# A nanobody against a staphylococcal sensor kinase

An arginine stands out at this site on a sensor histidine kinase from Staphylococcus aureus. It sits on a helix, just ahead of a nonpolar stretch of isoleucine and alanine side chains, with a short strand and loop nearby. The structures and binding effects described here are computational estimates, and experiments would be needed to confirm them.

Target sequence: MHQVKTPITASKLLLEDPDEHVISNVRNEVLQIDNYTNLALNYLKLMNQKTYMVFMEVSVDELIRPLIKRYAIQFIHHQTKLHYEKSEAVILTDAKWASIMIEQILNNELKYARGKDVWITFDENTKKLSIRDNGIGI

Starting nanobody: QVQLVESGGGLVQAGGSLRLSCAASGSISKVHYVGWYRQAPGKQRELVAAIISYDITVYADSVKGRFTLSRDNAKNTVYLQMNSLKPEDTAVYYCNVVSRKSYWGQGTQVTVSS

Numbering is sequential along each chain and follows no antibody scheme. In the starting model, the binder's CDR2 lies across the target helix from Arg65 to Ile73 and reaches the loop from Tyr84 to Lys86. CDR1 meets target Ile76 and His83, CDR3 meets Lys81, and the framework touches Glu20, His21 and Ile76. Each variant is compared with the parent sequence, meaning the best design so far.

## CDR3 and the target strand

The predicted outcome of Ser99→Met is a loss of binding. Binder Ser99 only grazes target Lys81, whereas the methionine hydrogen-bonds to it through its own backbone, and binder Ser53 gains a bond to the backbone of target Leu82. These added contacts do not explain the loss, and serine stays.

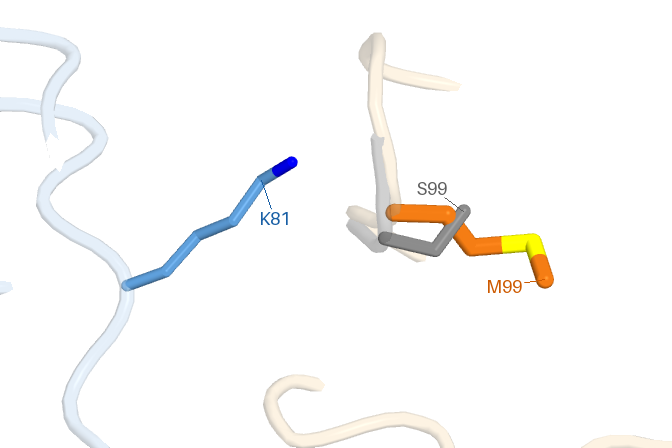
Ser99→Met beside target Lys81, with the old side chain in gray, the new one in orange and the target in blue. Only one of the repeated predictions is pictured each time, with dashes for its possible hydrogen bonds; the text follows the consensus of the predictions, so the two can differ.

## CDR1 and CDR2 along the helix and loop

With Tyr33→Ser/Asp55→Leu, computed affinity falls far below that of the parent sequence. In the parent, CDR1 Tyr33 rests against target Ile76 and CDR2 Asp55 skims Arg65, but the variant cannot be placed reliably. Losing either the ring or the acid could be responsible, and neither mutation is kept.

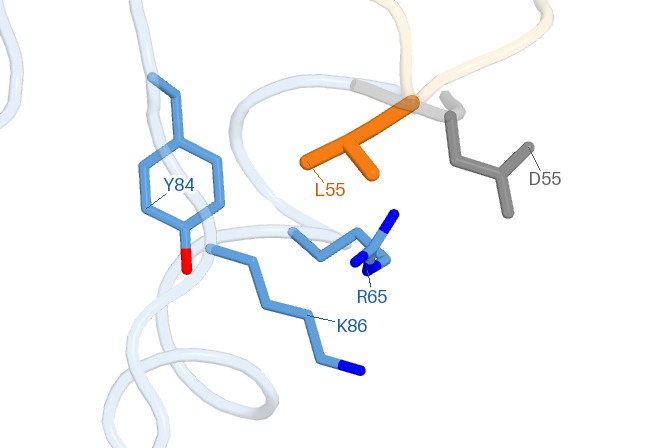
Asp55→Leu with target Arg65, Tyr84 and Lys86.

The Asp55→Arg variant is predicted to engage the target far less strongly than the parent. It has no dependable pose and is dropped. Reversing the charge beside target Arg65 plausibly turns attraction into repulsion, which can matter even with little direct contact.

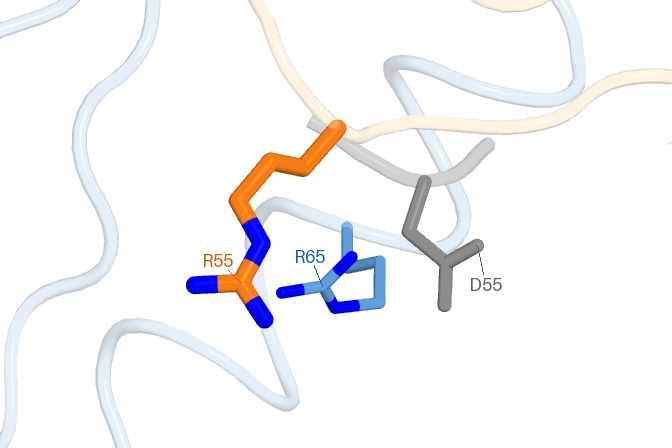
Asp55→Arg beside target Arg65.

Ser53→Tyr is expected to weaken binding. This CDR2 serine touches target Tyr84 and hydrogen-bonds to its backbone. Tyrosine spreads along Tyr84, Glu85 and Lys86 and bonds to the Lys86 backbone instead. The longer reach apparently fails to repay the loss of the original bond, so serine remains.

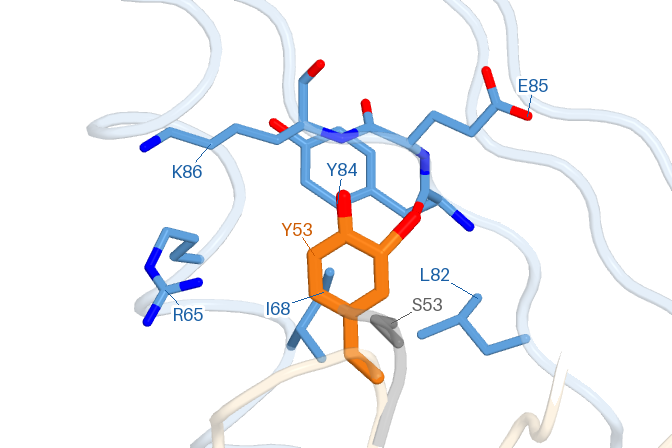
Ser53→Tyr among target residues including Tyr84, Glu85 and Lys86.

The modelled result of Ile56→Glu is a loss of binding. In CDR2, Ile56 nestles against target Arg65, Ile68 and Lys69, while the glutamate variant finds no convincing placement. Two basic neighbours might seem to invite an acid, but their aliphatic stems, together with Ile68, probably form a surface better suited to isoleucine, which is retained.

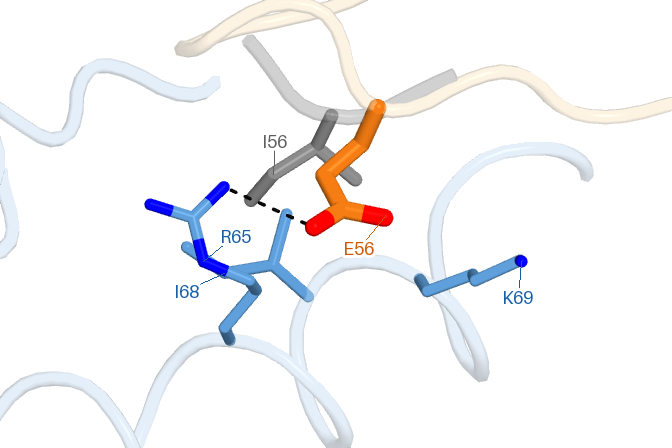
Ile56→Glu with target Arg65, Ile68 and Lys69.

For Val58→Met/Tyr59→Arg, predicted affinity drops sharply. Binder Val58 fits against target Lys69, Ala72 and Ile73, and its CDR2 neighbour Tyr59 just reaches Ile73. The variant's pose is too uncertain to read. Methionine may crowd the helix, or arginine may be unwelcome near its positive charges, and both are discarded.

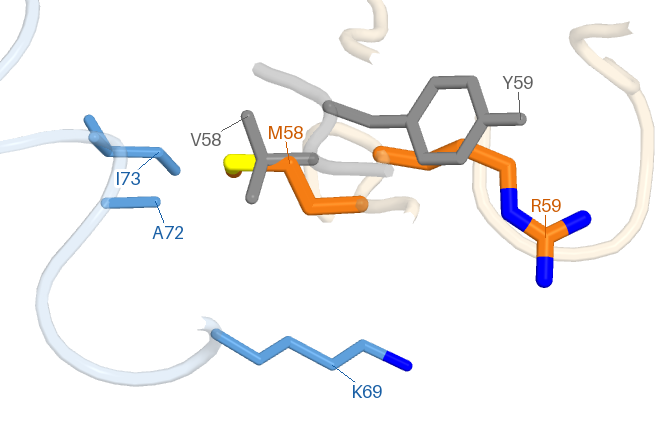
Val58→Met/Tyr59→Arg with target Lys69, Ala72 and Ile73.

The Ile56→Asp variant is computed to hold the target less tightly than the parent. Aspartate forms a salt bridge with target Arg65 but gives up isoleucine's contacts with Ile68 and Lys69. Binder Ser53 also loses its packing against Tyr84, and binder Val58 against Lys69. Both acids fare worse here, suggesting that nonpolar coverage is worth more than a charge pair, and Ile56 stays.

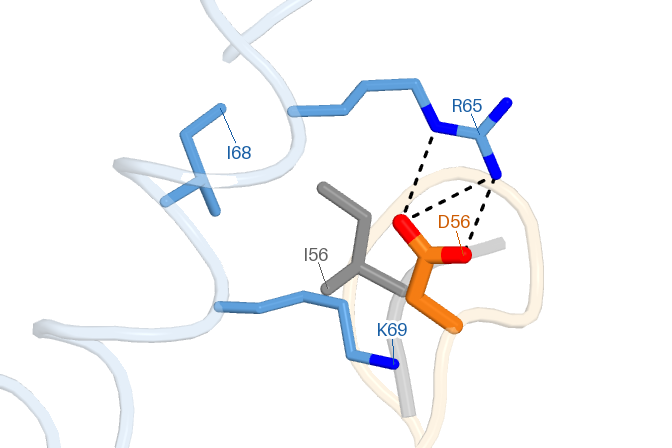
Ile56→Asp with target Arg65, Ile68 and Lys69.

Ser53→His is expected to leave binding about as it is. Histidine touches target Ile68, His83 and Tyr84, and replaces serine's hydrogen bond to the Tyr84 backbone with one to the Leu82 backbone. A ring can therefore fit, perhaps provided that it still bonds to this stretch of main chain. With no clear gain, serine is kept.

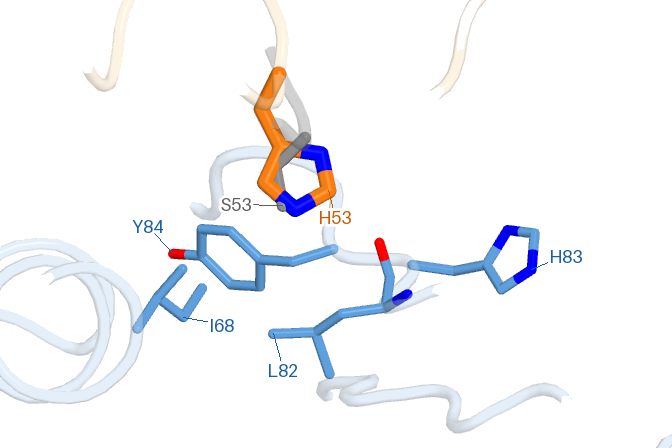
Ser53→His with target Ile68, Leu82, His83 and Tyr84.

## Around the target's strand and loop

The computed outcome of Lys30→Ala is no real change in binding. This CDR1 lysine only brushes target Glu85, and alanine makes no persistent contact. The possible charge pair seems to contribute little, and the parent is unchanged.

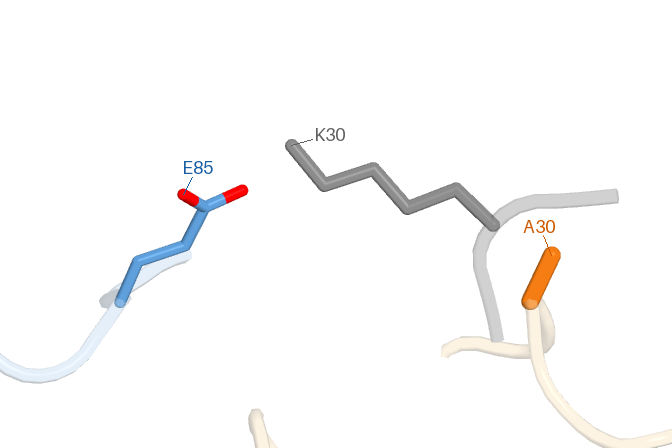
Lys30→Ala near target Glu85.

With His32→Asn/Tyr54→Val, modelled affinity decreases greatly. In the parent, CDR1 His32 leans on target His83, and CDR2 Tyr54 lies along Glu85 and Lys86. The variant removes both rings and yields no trustworthy pose, so contacts cannot apportion the blame. It is set aside.

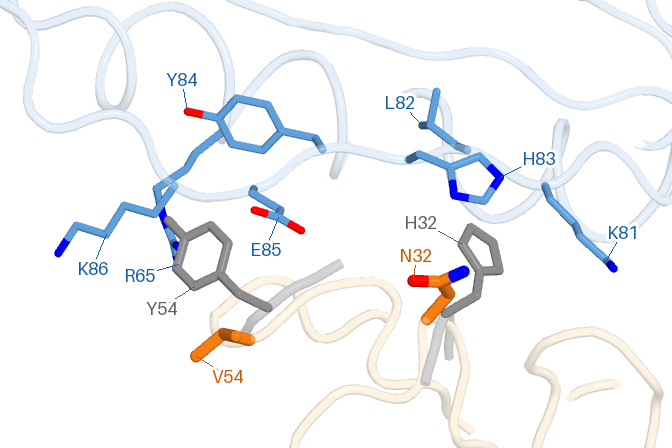
His32→Asn/Tyr54→Val laid onto the parent's pose, with target Arg65 and Lys81 through Lys86.

The Asp55→Trp variant is predicted to bind far more weakly than the parent. The light contact with target Arg65 gives way to an unresolved pose, and aspartate stays. Every variant that replaces it has fared badly, although the leucine came with a second mutation. Its charge, its small size or a role in shaping the CDR2 turn could account for that.

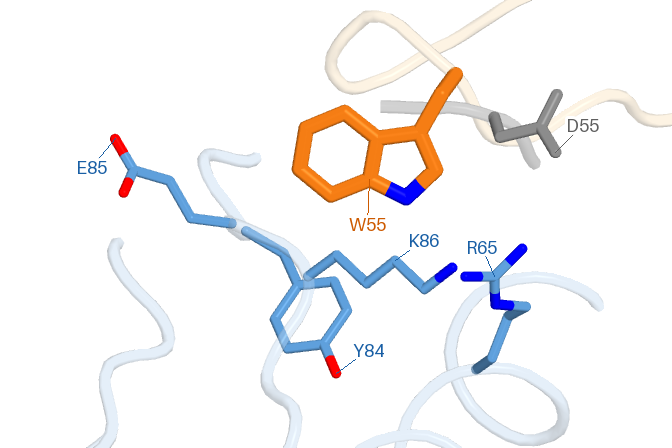
Asp55→Trp with target Arg65, Tyr84, Glu85 and Lys86.

Tyr54→Met is expected to reduce binding. Methionine keeps tyrosine's contact with target Glu85 but loses Lys86, and the binder's framework Gln44 no longer rests against target His21. A flexible chain seems an incomplete substitute for the ring, and it is not adopted.

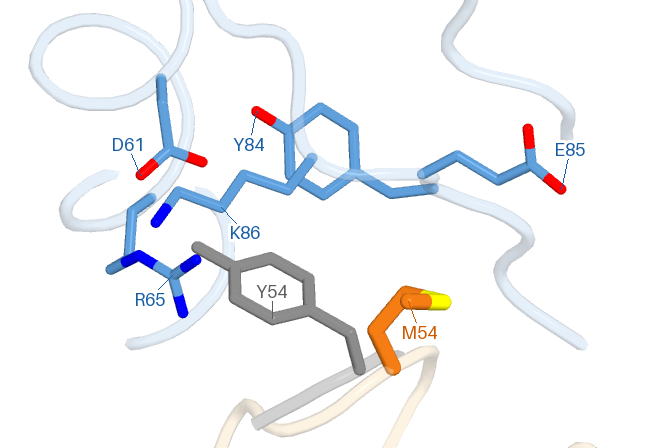
Tyr54→Met with target Asp61, Arg65, Tyr84, Glu85 and Lys86.

The predicted outcome of His32→Asn/Tyr54→Ala is a gain in binding, and this variant becomes the parent sequence. Asn32 trades the contact with target His83 for one with Lys81 and a hydrogen bond to the Leu82 backbone. Ala54 leaves target Glu85 and Lys86 for Tyr84, and its own backbone bonds to Arg65. Binder Ser53 also gains a bond to the Leu82 backbone.

The earlier double mutant differs only in having valine at 54, so alongside Asn32, alanine is much preferred. Its methyl group may let CDR2 settle in a way that branched valine obstructs. Neither mutation was tried alone, however, so the gain belongs to the pair.

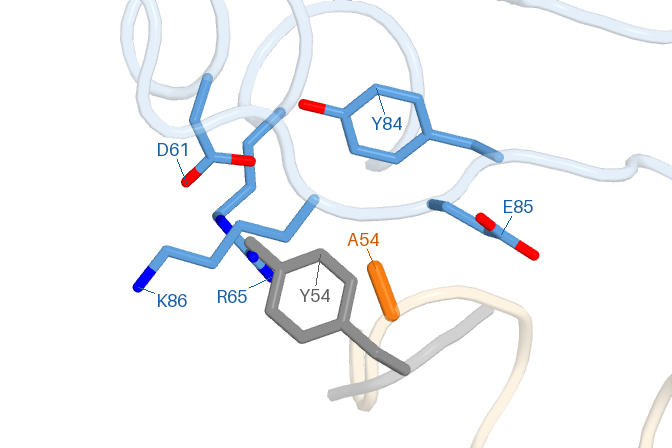
Tyr54→Ala with target Asp61, Arg65, Tyr84, Glu85 and Lys86.

For Ser53→Asp/Tyr59→Phe, computed affinity falls far below that of the new parent. Binder Ser53 had been bonding to the target's Leu82 backbone and touching His83 and Tyr84, with binder Tyr59 at the fringe of Ile73. No credible complex emerges for the variant, which is dropped. Aspartate cannot donate a hydrogen bond as serine does and is costly to bury, though the lost tyrosine hydroxyl may also matter.

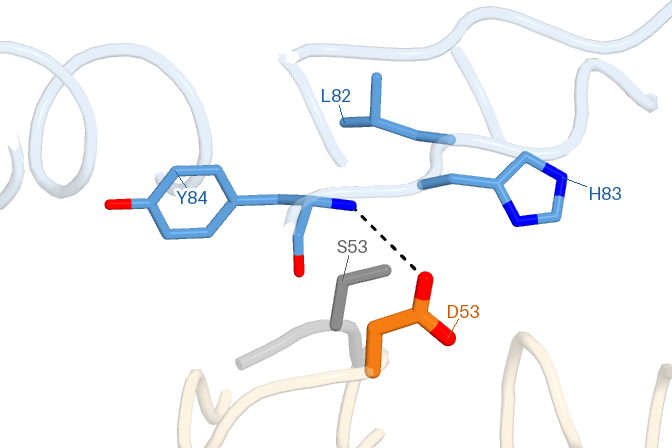
Ser53→Asp with target Leu82, His83 and Tyr84.

## CDR1 and CDR3 at target Ile76 and Lys81

The Tyr33→Arg variant is predicted to engage the target more strongly than the parent, and it is carried forward. Arginine lies against target Ile76 as tyrosine did, presumably using its aliphatic stem. The binder's framework Leu47 also regains the Ile76 contact it had in the starting model. Better enclosure of that isoleucine may explain the gain, since no new salt bridge appears.

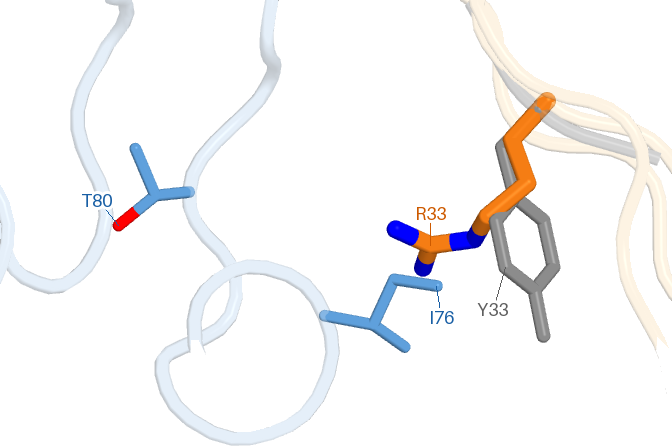
Tyr33→Arg with target Ile76 and Thr80.

Ser99→Arg is expected to leave binding essentially unchanged. In this parent, the backbone of binder Ser99 hydrogen-bonds to target Lys81, whereas arginine makes only glancing contact. That bond seems to count for little, consistent with its failure to help the methionine variant, and serine is retained.

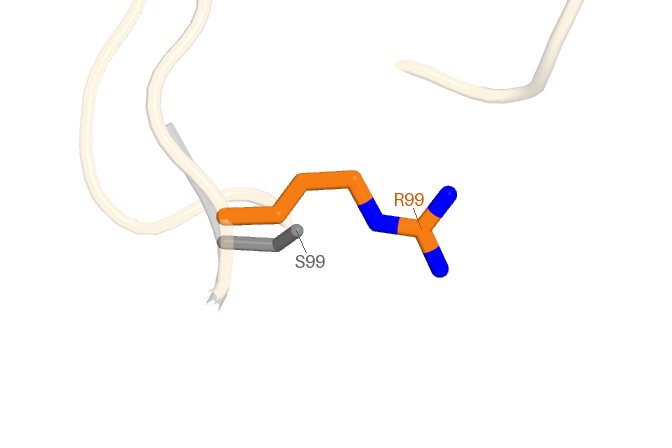
Ser99→Arg, with no target residue close enough to be drawn.

## The whole interface

The best design overall carries His32→Asn/Tyr33→Arg/Tyr54→Ala. It is predicted to bind far better than the starting nanobody, with moderate confidence in the modelled interface.

Final sequence: QVQLVESGGGLVQAGGSLRLSCAASGSISKVNRVGWYRQAPGKQRELVAAIISADITVYADSVKGRFTLSRDNAKNTVYLQMNSLKPEDTAVYYCNVVSRKSYWGQGTQVTVSS

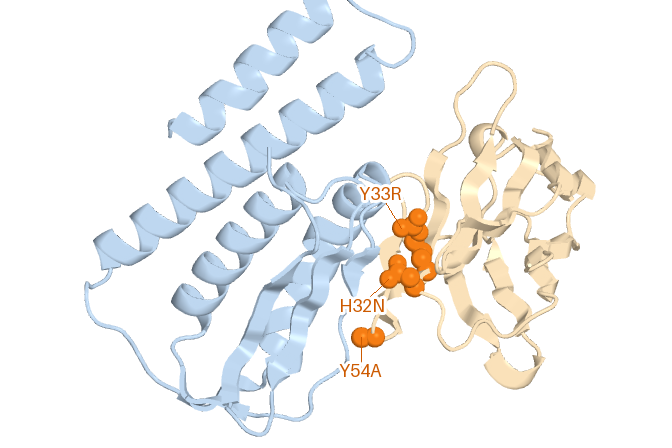
The final complex, with the target in pale blue, the binder in pale orange and the side chains of Asn32, Arg33 and Ala54 as orange spheres.

Along the target helix, the predictions favor nonpolar coverage. Binder Ile56 and Val58 cover the stretch from Arg65 to Ile73, while binder Arg33 and Leu47 meet Ile76. Along the strand and loop, they favor compact side chains and hydrogen bonds involving the main chain. Binder Asn32 and Ser53 bond to the target backbone, and Ala54, paired with Asn32, sits against Tyr84 while offering its backbone to Arg65. CDR3 residues 98 to 100 gather at target Lys81.

The predictions also favor keeping binder Asp55, however slight its contact looks. They argue against acids at 56, tyrosine at 53, methionine at 54 or 99, and valine at 54 alongside Asn32. The paired changes at 58/59 and 53/59 are also best avoided, although the responsible mutation in each is unknown.